Interviewer: How does a nanobody hold a site where greasy side chains lie among charges and backbone groups that need hydrogen bonds? That is the problem posed by this DUF4905 domain-containing protein from Sphingobacterium.

The target sequence, possibly one domain of the protein, is: MNTFAMSKYTISSAFSQTFRFPIWKIEVDEHSKLLAIECRDPETTLPYITVMGFDGTIKLDHYLLPEKEWTLAAIQKEVVVLRKVSENSPVSPGVWVLNHEIPNTDFLFHQYQYIGILNGYIQIRPQHITSGFEQYFSLVSNQISTRIDSEIKPFDNNIVFPLEFNGQKPVFLLHYKNEDLWISKSGPNFLWSFHEKQDEKYNIRLLISNKNEILDEAMIIRNLELKLVQIYFQIGCQIFLLTHNKREFVSYLV

The starting nanobody is: AVQLQASGGGFVQPGGSLRLSCAASGFTYNNYVIGWFRQAPGKEREFVSAIYWNSKSVYYADSVKGRFTISRDNSKNTVYLQMNSLRAEDTATYYCAAGSSFLVLLPHYSLYQYWGQGTQVTVSS

In silico complex, binder last:
């Protein structure tokens, strides 16, 4: 076998996970490399929370919540934040701070509404106030205060989505028979993705290239019944995909 | 902070048309989905339509397919809902909402984090 060079750029599976119920929501802590995943039973609409690592390791497995009005709001380190919603109001009182590592250390605040998450804090507001009067629950001290250091920033993730490519198709892609084309980046390289129709179903192909040539390619999902509207989301050099039935959650290193 | 404002509601006869607007500001990244919901008195909030902010992918509830068209103008940070062939059952307060584009199940209100004030649509002869 004759090989003149080895590619440094490999598409490899990170995980493939099938969930019992459709996934409704995913929240991310890219710094701790954790995903919080809300699934719901289609018959009862009750939510189940799973926490998993970017490597597919399960930290909390299908933790049932007691009411359909609870929903995932955020994850930061060992803490999953839940908030209440209702059919008649998009903002309802109820904040639940769930520790996914240590059972029975939860905090539940029925008199507060969730506003947002900051580095090390949950921003909350008393239940009958529509603006201002924010308070802060410390994820370290587990105390509520009315003030925090002005330099504390919102907790944020660098989540990237591929963009629809509308330019002239590169020569090295011309032999593919794709109806759609999406682009993002992995380091200095381009990531290309699209649907391929086969036998009334769809596959998704992913390619890594430089400006001139394909460096690697893979068929990352097979046999979809419907095209995905959002093929994947990307955090650093890792992509995450859901199938159209929302039960298969798949990830690749790129 | 994210702010959304729905406008363009009004009174119209059956078979008529209206165009709703949802002006959006305060996004920290361009990967939000904008959705339209409606709620009649005494009824649950109902999904109408959604559009991805960073793509042209659109979704419609079955009850409005073929009659409503969602579109966007990114230069104005505005999403539009063109409602044609209006019926009495379309009478409701219409709300626009924003959620992350990696939200999985677009038709449910709990997936949308930010909500605008509603605009009333009344279809009556």
């Amino acid at each position: 076998m004759n090989t003149f060079a080895m590619s440094k750029y490999t598409i490899s599976s990170a995980f493939s996970q099938t969930f019992r119920f459709p996934i409704w929501k995913i929240e991310v802590d890219e710094h701790s490399k954790l995903l919080a995943i809300e699934c719901r039973d289609p018959e009862t609409t009750l939510p189940y929370i799973t926490v998993m690592g970017f490597d597919g390791t399960i930290k909390l497995d299908h933790y049932l919540l007691p009411e359909k009005e609870w929903t995932l709001a955020a994850i930061q380190k060992e803490v999953v934040v839940l908030r209440k919603v209702s059919e008649n109001s998009p903002v309802s009182p109820g904040v639940w701070v769930l520790n996914h590592e240590i059972p029975n250390t939860d905090f539940l605040f029925h008199q507060y509404q969730y506003i947002g998450i900051l580095n090390g804090y949950i921003q909350i507001r008393p239940q009958h106030i529509t603006s201002g009067f924010e308070q802060y629950f410390s994820l370290v001290s587990n105390q509520i205060s009315t003030r925090i250091d002005s330099e504390i920033k919102p907790f944020d993730n660098n989540i990237v989505f591929p963009l629809e490519f509308n330019g002239q198709k590169p020569v090295f892609l011309l032999h593919y028979k794709n109806e759609d084309l999406w682009i993002s980046k992995s380091g200095p390289n381009f990531l290309w993705s699209f649907h391929e129709k086969q036998d009334e179903k769809y596959n998704i192909r992913l390619l890594i290239s430089n400006k001139n040539e394909i460096l690697d390619e893979a068929m990352i999902i097979r046999n979809l019944e419907l095209k995905l509207v959002q093929i994947y989301f990307q955090i650093g050099c890792q992509i995450f995909l859901l199938t159209h039935n929302k039960r298969e959650f798949v990830s690749y290193l790129v | 902070a994210v702010q959304l404002q729905a406008s363009g509601g009004g009174f119209v006869q059956p078979g008529g048309s209206l165009r709703l607007s949802c002006a959006a500001s305060g996004f920290t990244y361009n990967n939000y989905v904008i959705g339209w919901f409606r709620q009649a008195p005494g009824k649950e909030r109902e999904f109408v339509s959604a559009i991805y902010w960073n793509s042209k992918s659109v979704y419609y509830a079955d009850s409005v397919k073929g009659r409503f068209t969602i579109s966007r103008d990114n230069s104005k940070n505005t999403v539009y809902l063109q409602m044609n062939s209006l019926r009495a059952e379309d009478t409701a307060t219409y709300y626009c909402a924003a959620g992350s584009s990696f939200l999985v199940l677009l038709p449910h209100y709990s997936l949308y984090q930010y909500w605008g004030q509603g605009t009333q649509v009344t279809v009556s002869s």

Designer: It has to cover the nonpolar surface without leaving polar groups buried and unpaired. Every structure and outcome here is computed, not measured. Numbering runs sequentially along each chain, without an antibody scheme.

Interviewer: The first design has V104->H and L111->N, in the binder's CDR3. V104 contacts target I23, W24, L242 and K246 and pairs its backbone with that of W24. L111 rests against target W24 and K25. What happens?

Designer: The pair is predicted to be neutral, so the start remains the running best. H104 lies against target V229, while N111 hydrogen-bonds to target W24 and still meets K25. These contacts may offset the ones lost.

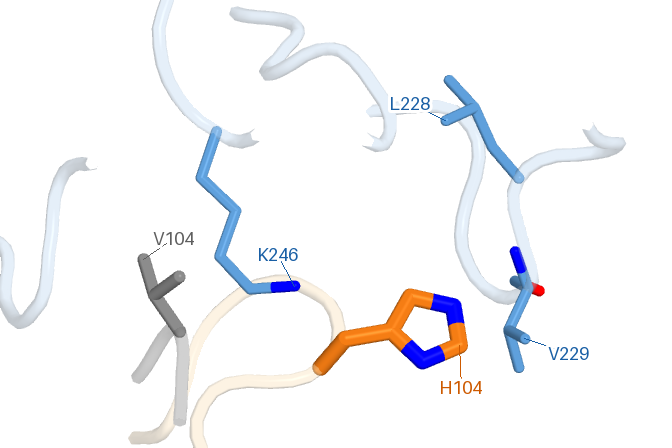
V104->H near target L228, V229 and K246, with the old side chain gray, the new one orange and target residues blue. Here and below, any dashes link polar atoms that lie close in one sampled model; the discussion ignores those that don't recur across predictions.

Interviewer: What about Y52->R with Y109->F? In CDR2, Y52 touches target V229 and Q230. In CDR3, Y109 lies along target V85, S86 and E87 and hydrogen-bonds to the E87 backbone.

Designer: This design ranks about level and is set aside. R52 meets target F161, and F109 keeps the same neighbours without the hydrogen bond. The ring may supply much of what tyrosine offers there.

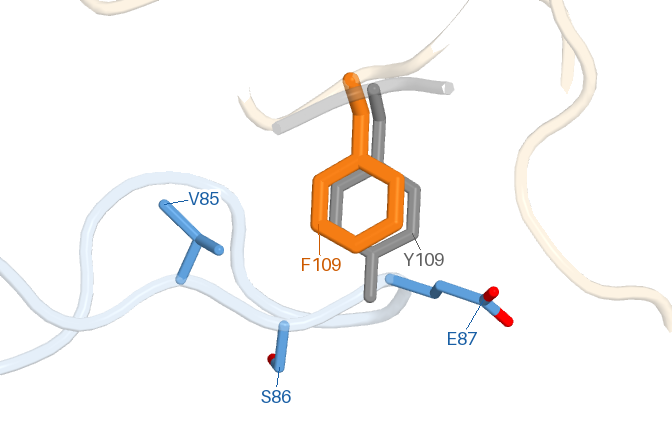
Y109->F beside target V85, S86 and E87.

Interviewer: Suppose V104->W and L111->W replace those two aliphatic residues beside target W24.

Designer: That is predicted to be deleterious. The binder cannot be placed reliably, so no contacts explain it, though one or both indole rings may be too bulky.

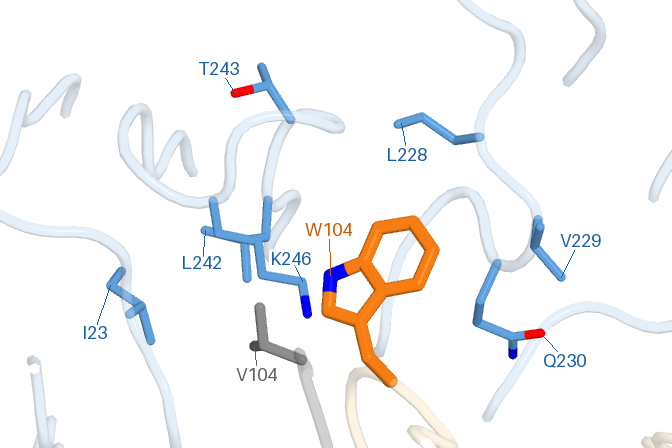
V104->W with target residues including I23, V229, L242 and K246.

Interviewer: And V104->D with Y109->K? The valine sits by target I23 and L242, the tyrosine by the target's E87 loop.

Designer: It ranks lower, and its binding geometry is uncertain. Stripping water from a short carboxylate could be costly, as could losing the ring at 109, but the two effects cannot be separated.

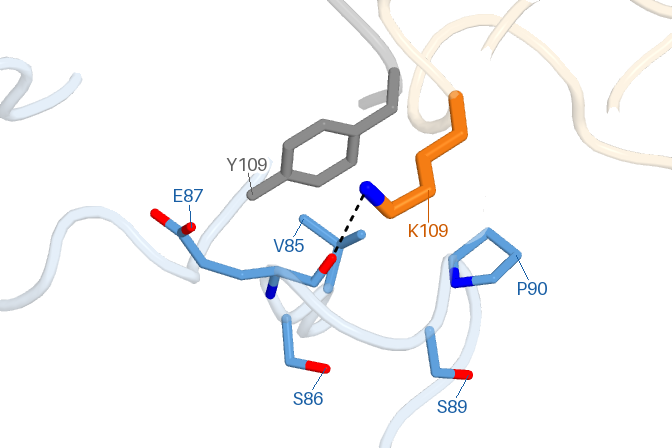
Y109->K by target V85, S86, E87, S89 and P90.

Interviewer: Next come N31->D and F102->R. N31, in CDR1, touches target F161. F102, in CDR3, sits among target I26, I159, F161 and F233.

Designer: These mutations are predicted to be deleterious, and no dependable arrangement emerges. Both bring charge toward nonpolar side chains, which plausibly offer nothing to replace its hydration.

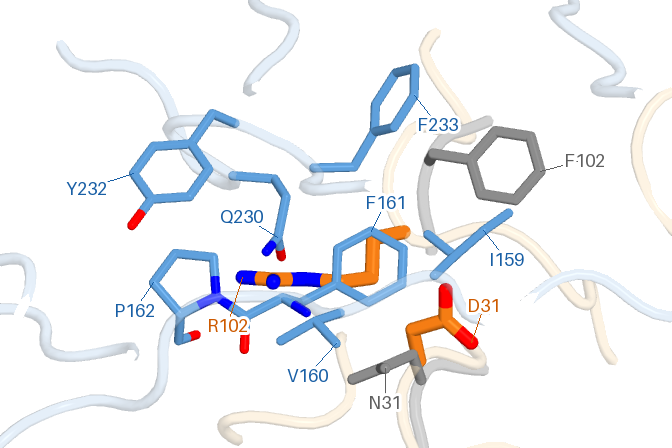
F102->R and N31->D laid onto the earlier pose, near target I159, F161 and F233.

Interviewer: How about F102->Y, in that same cluster, with H108->M, where the CDR3 histidine leans on target W24?

Designer: The design ranks lower, with no trustworthy pose to inspect. A hydroxyl may suit the cluster poorly, or methionine may fit the tryptophan less well than a flat ring does.

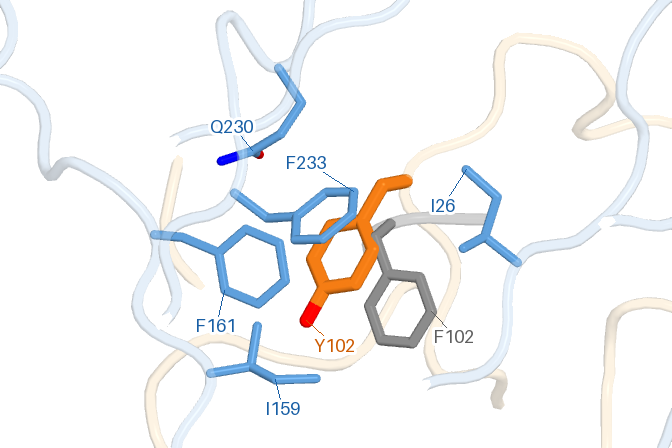
F102->Y laid onto the earlier pose, among target I26, I159, F161 and F233.

Interviewer: Now take F102->V and V104->E, changing the ring by target F233 and the valine by target L242 and K246.

Designer: Together they are predicted to be beneficial, and this becomes the running best. V102 keeps target I26, I159 and F233, while E104 only grazes target K246. Binder L103 gains target I26 and L242, and binder S110 hydrogen-bonds to target W24. A smaller hydrophobe at 102 may let the loop settle, though neither mutation is isolated.

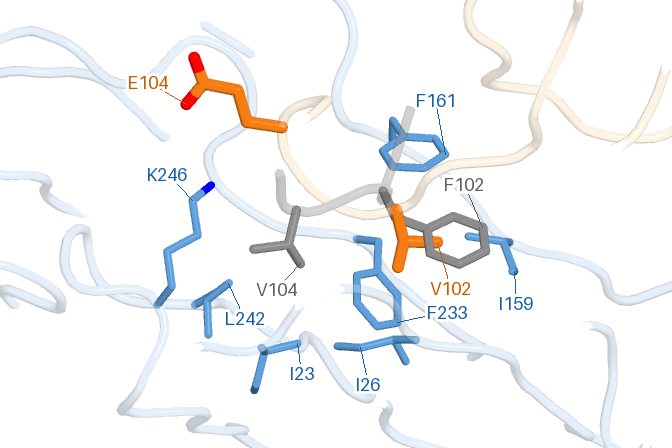
F102->V and V104->E with target I26, I159, F233, L242 and K246.

Interviewer: On that background, what do S100->R and L105->A do? Neither CDR3 residue now has a consistent target partner.

Designer: The design ranks higher, so both carry forward. R100 brushes target E27 and F155, A105 has no regular partner, and binder Q113 hydrogen-bonds to the backbone of target I115. Attraction between arginine and glutamate might help, but such faint contact explains little.

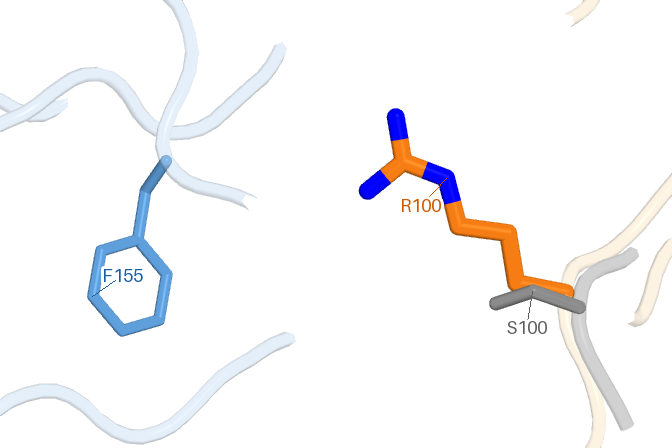
S100->R near target F155.

Interviewer: Then there is Y109->R with Y114->L. Y109 still lies along the target's E87 loop, and Y114, in CDR3, just reaches target I115.

Designer: The predicted effect is neutral, and the running best stands. R109 hydrogen-bonds to the backbone of target S86 and E87, and L114 nestles against target I115. Binder N31 loses target F161, so gains and losses may cancel.

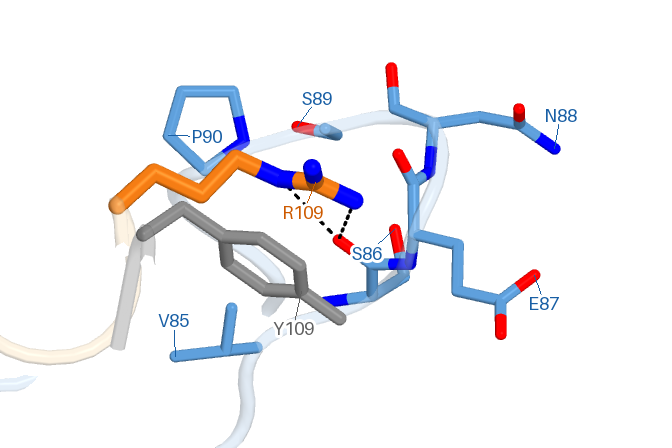
Y109->R along target V85 through P90.

Interviewer: What of E104->V with Y109->F, at that same tyrosine? In the running best, E104 forms a salt bridge with target K246 and hydrogen-bonds to the backbone of target V229 and Q230.

Designer: It ranks about the same, so neither is kept. The binder shifts, with V104 against target I23, I26, L242 and K246, and F109 against target S86 and E87. Nonpolar packing seems to repay roughly what the polar bonds provide.

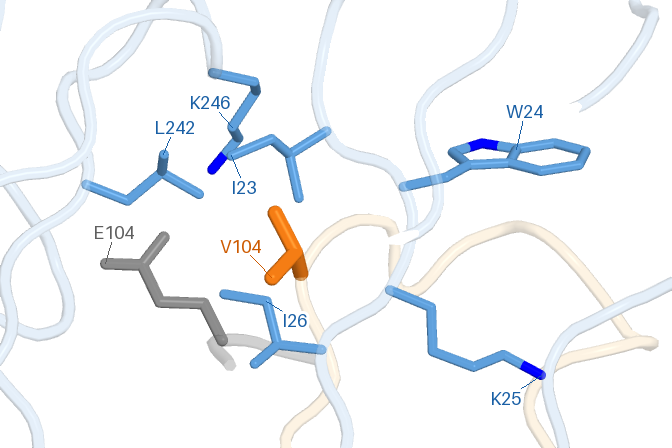
E104->V near target I23, I26, L242 and K246, with the old binder laid onto the new pose.

Interviewer: Consider N30->M and L106->S. N30, in CDR1, hydrogen-bonds to the backbone of target I159, and L106, in CDR3, touches target W24.

Designer: This pair is predicted to be neutral and is left behind. M30 skims target F161, and S106 makes no lasting contact. Neither old interaction appears essential in this pose.

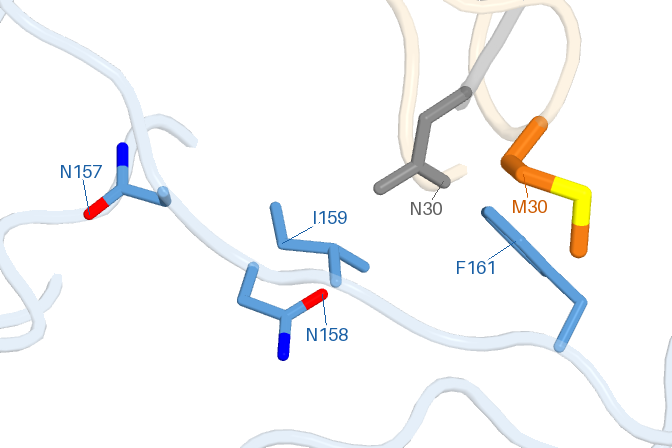
N30->M near target N157, N158, I159 and F161.

Interviewer: What if S101->G accompanies E104->V? S101, in CDR3, lightly touches target F161, and E104 has its polar links to target V229, Q230 and K246.

Designer: That ranks far higher and becomes the running best. The pose shifts, and V104 regains its starting contacts, including backbone pairing with target W24. G101 lies just within reach of target I26 and E27. In CDR1, T28, N30 and N31 gain target P154, N158 and I159, respectively. Since E104->V is neutral alongside Y109->F, glycine probably matters, perhaps by letting the loop bend close to the target strand. It may still need the valine to do so.

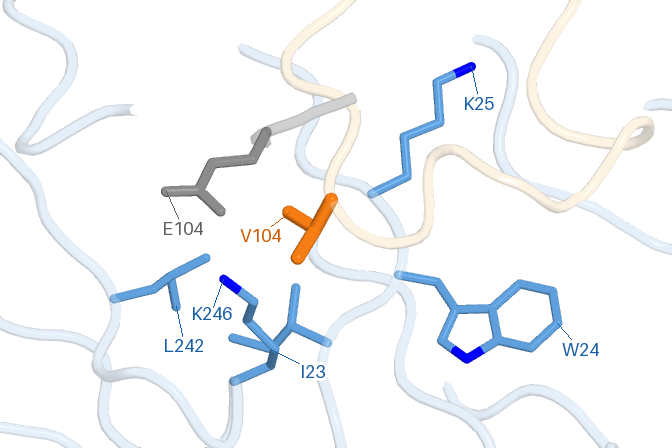
E104->V near target I23, W24, L242 and K246, with the old binder laid onto the new pose.

Interviewer: From there, how do R100->H and G101->Y fare? R100 now has a salt bridge to target E27 and a backbone hydrogen bond to target K25, with G101 grazing the same strand.

Designer: They are predicted to be strongly deleterious. H100 loses its hold, Y101 meets target F161, and binder V102 loses its backbone pairing with target I26. Either the missing charge or the added bulk could loosen the loop from the strand.

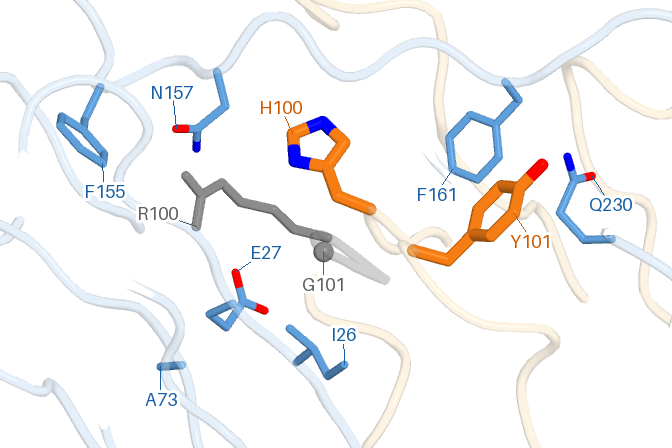
R100->H and G101->Y with target residues including I26, E27, F155 and F161.

Interviewer: Outside CDR3, what about Y29->H and Y59->I? Y29, in CDR1, rests on target D156, and Y59, in CDR2, on target V229.

Designer: The design ranks lower. Neither replacement stays in contact, the binder moves, and CDR1 lets go of target P154, N158 and I159. One or both tyrosines may brace the binder's orientation.

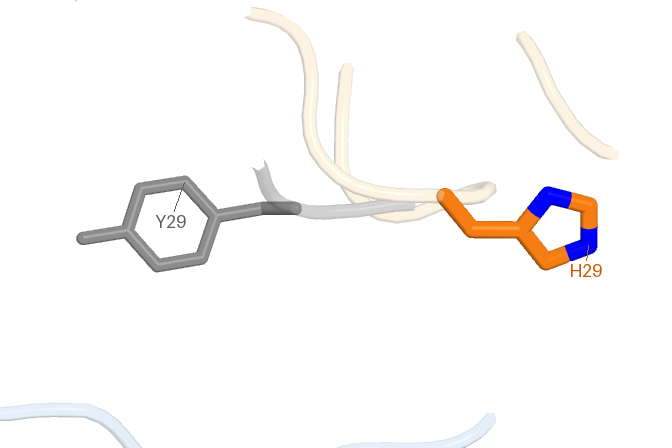
Y29->H with the old binder laid onto the new pose and no target residue near enough to draw.

Interviewer: And G101->N with L111->D? The glycine is beside target I26 and E27, and the leucine covers target W24 and K25.

Designer: It ranks far lower. D111 forms a salt bridge with target K25, and N101 only brushes target E27. The backbone bond between binder V102 and target I26 disappears again. The new charge pair apparently cannot make up for losing glycine, leucine or both.

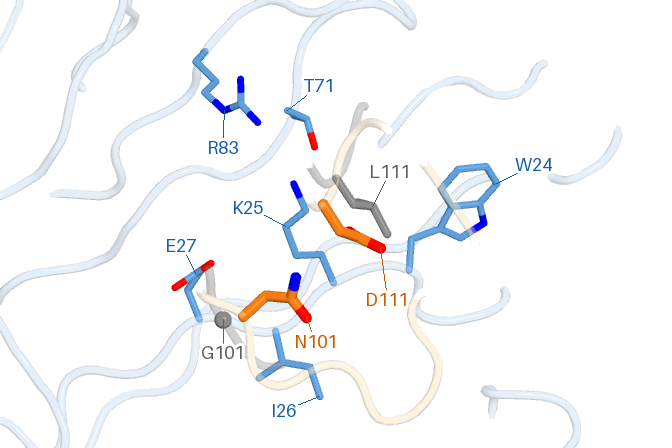
L111->D and G101->N with target W24, K25, I26 and E27.

Interviewer: What follows from Y52->I and G101->R? Y52 now lies against target F161, and G101 remains by target I26 and E27.

Designer: The combination is predicted to be strongly deleterious. I52 meets target Q230, R101 scarcely reaches target F161, and CDR1 loses target P154, D156 and N158. Each design replacing this glycine ranks far lower, which suggests that a side chain fits poorly here, although each has a second mutation.

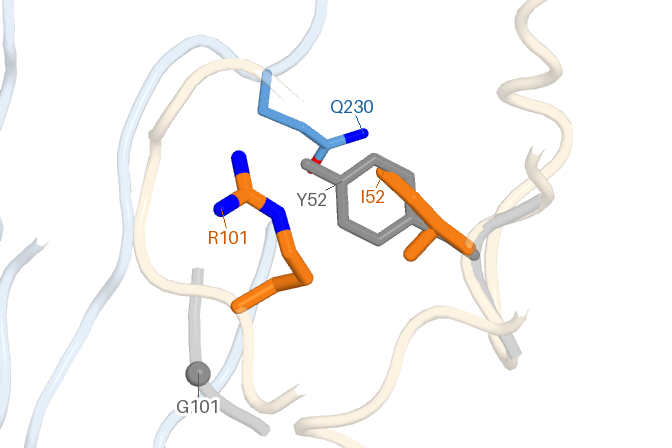
G101->R and Y52->I near target Q230, with the old binder laid onto the new pose.

Interviewer: Which design is best overall?

Designer: The one carrying S100->R, S101->G, F102->V and L105->A, with valine back at 104. It ranks far higher than the start, and its interface is predicted with confidence.

Its sequence is: AVQLQASGGGFVQPGGSLRLSCAASGFTYNNYVIGWFRQAPGKEREFVSAIYWNSKSVYYADSVKGRFTISRDNSKNTVYLQMNSLRAEDTATYYCAAGRGVLVALPHYSLYQYWGQGTQVTVSS

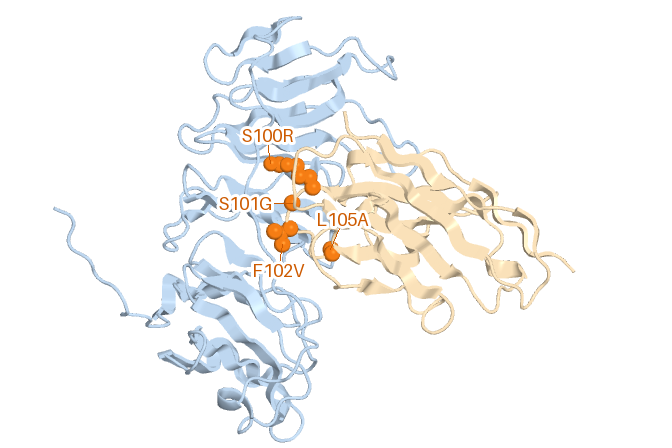
The final complex, with the target pale blue, the binder pale orange and side chains that differ from the start as orange spheres.

Interviewer: So what does this target want from a binder?

Designer: The predictions favor a CDR3 that hydrogen-bonds along the target strand from W24 to E27. That means arginine at binder 100 facing target E27, glycine at 101, and compact hydrophobes at 102, against target I26 and F233, and at 104, against target I23 and L242. Binder A105, H108 and L111 surround target W24, while binder tyrosines 29, 52 and 59 support the flanks. Binder 109 seems more permissive, with phenylalanine and arginine both appearing in neutral designs.

They disfavor designs with a side chain at binder 101, arginine or tyrosine at 102, or tryptophan or aspartate at 104 or 111, though all of this comes from paired mutations. Above all, they favor preserving the backbone pairing and the nonpolar fit around it, even where a new salt bridge is on offer.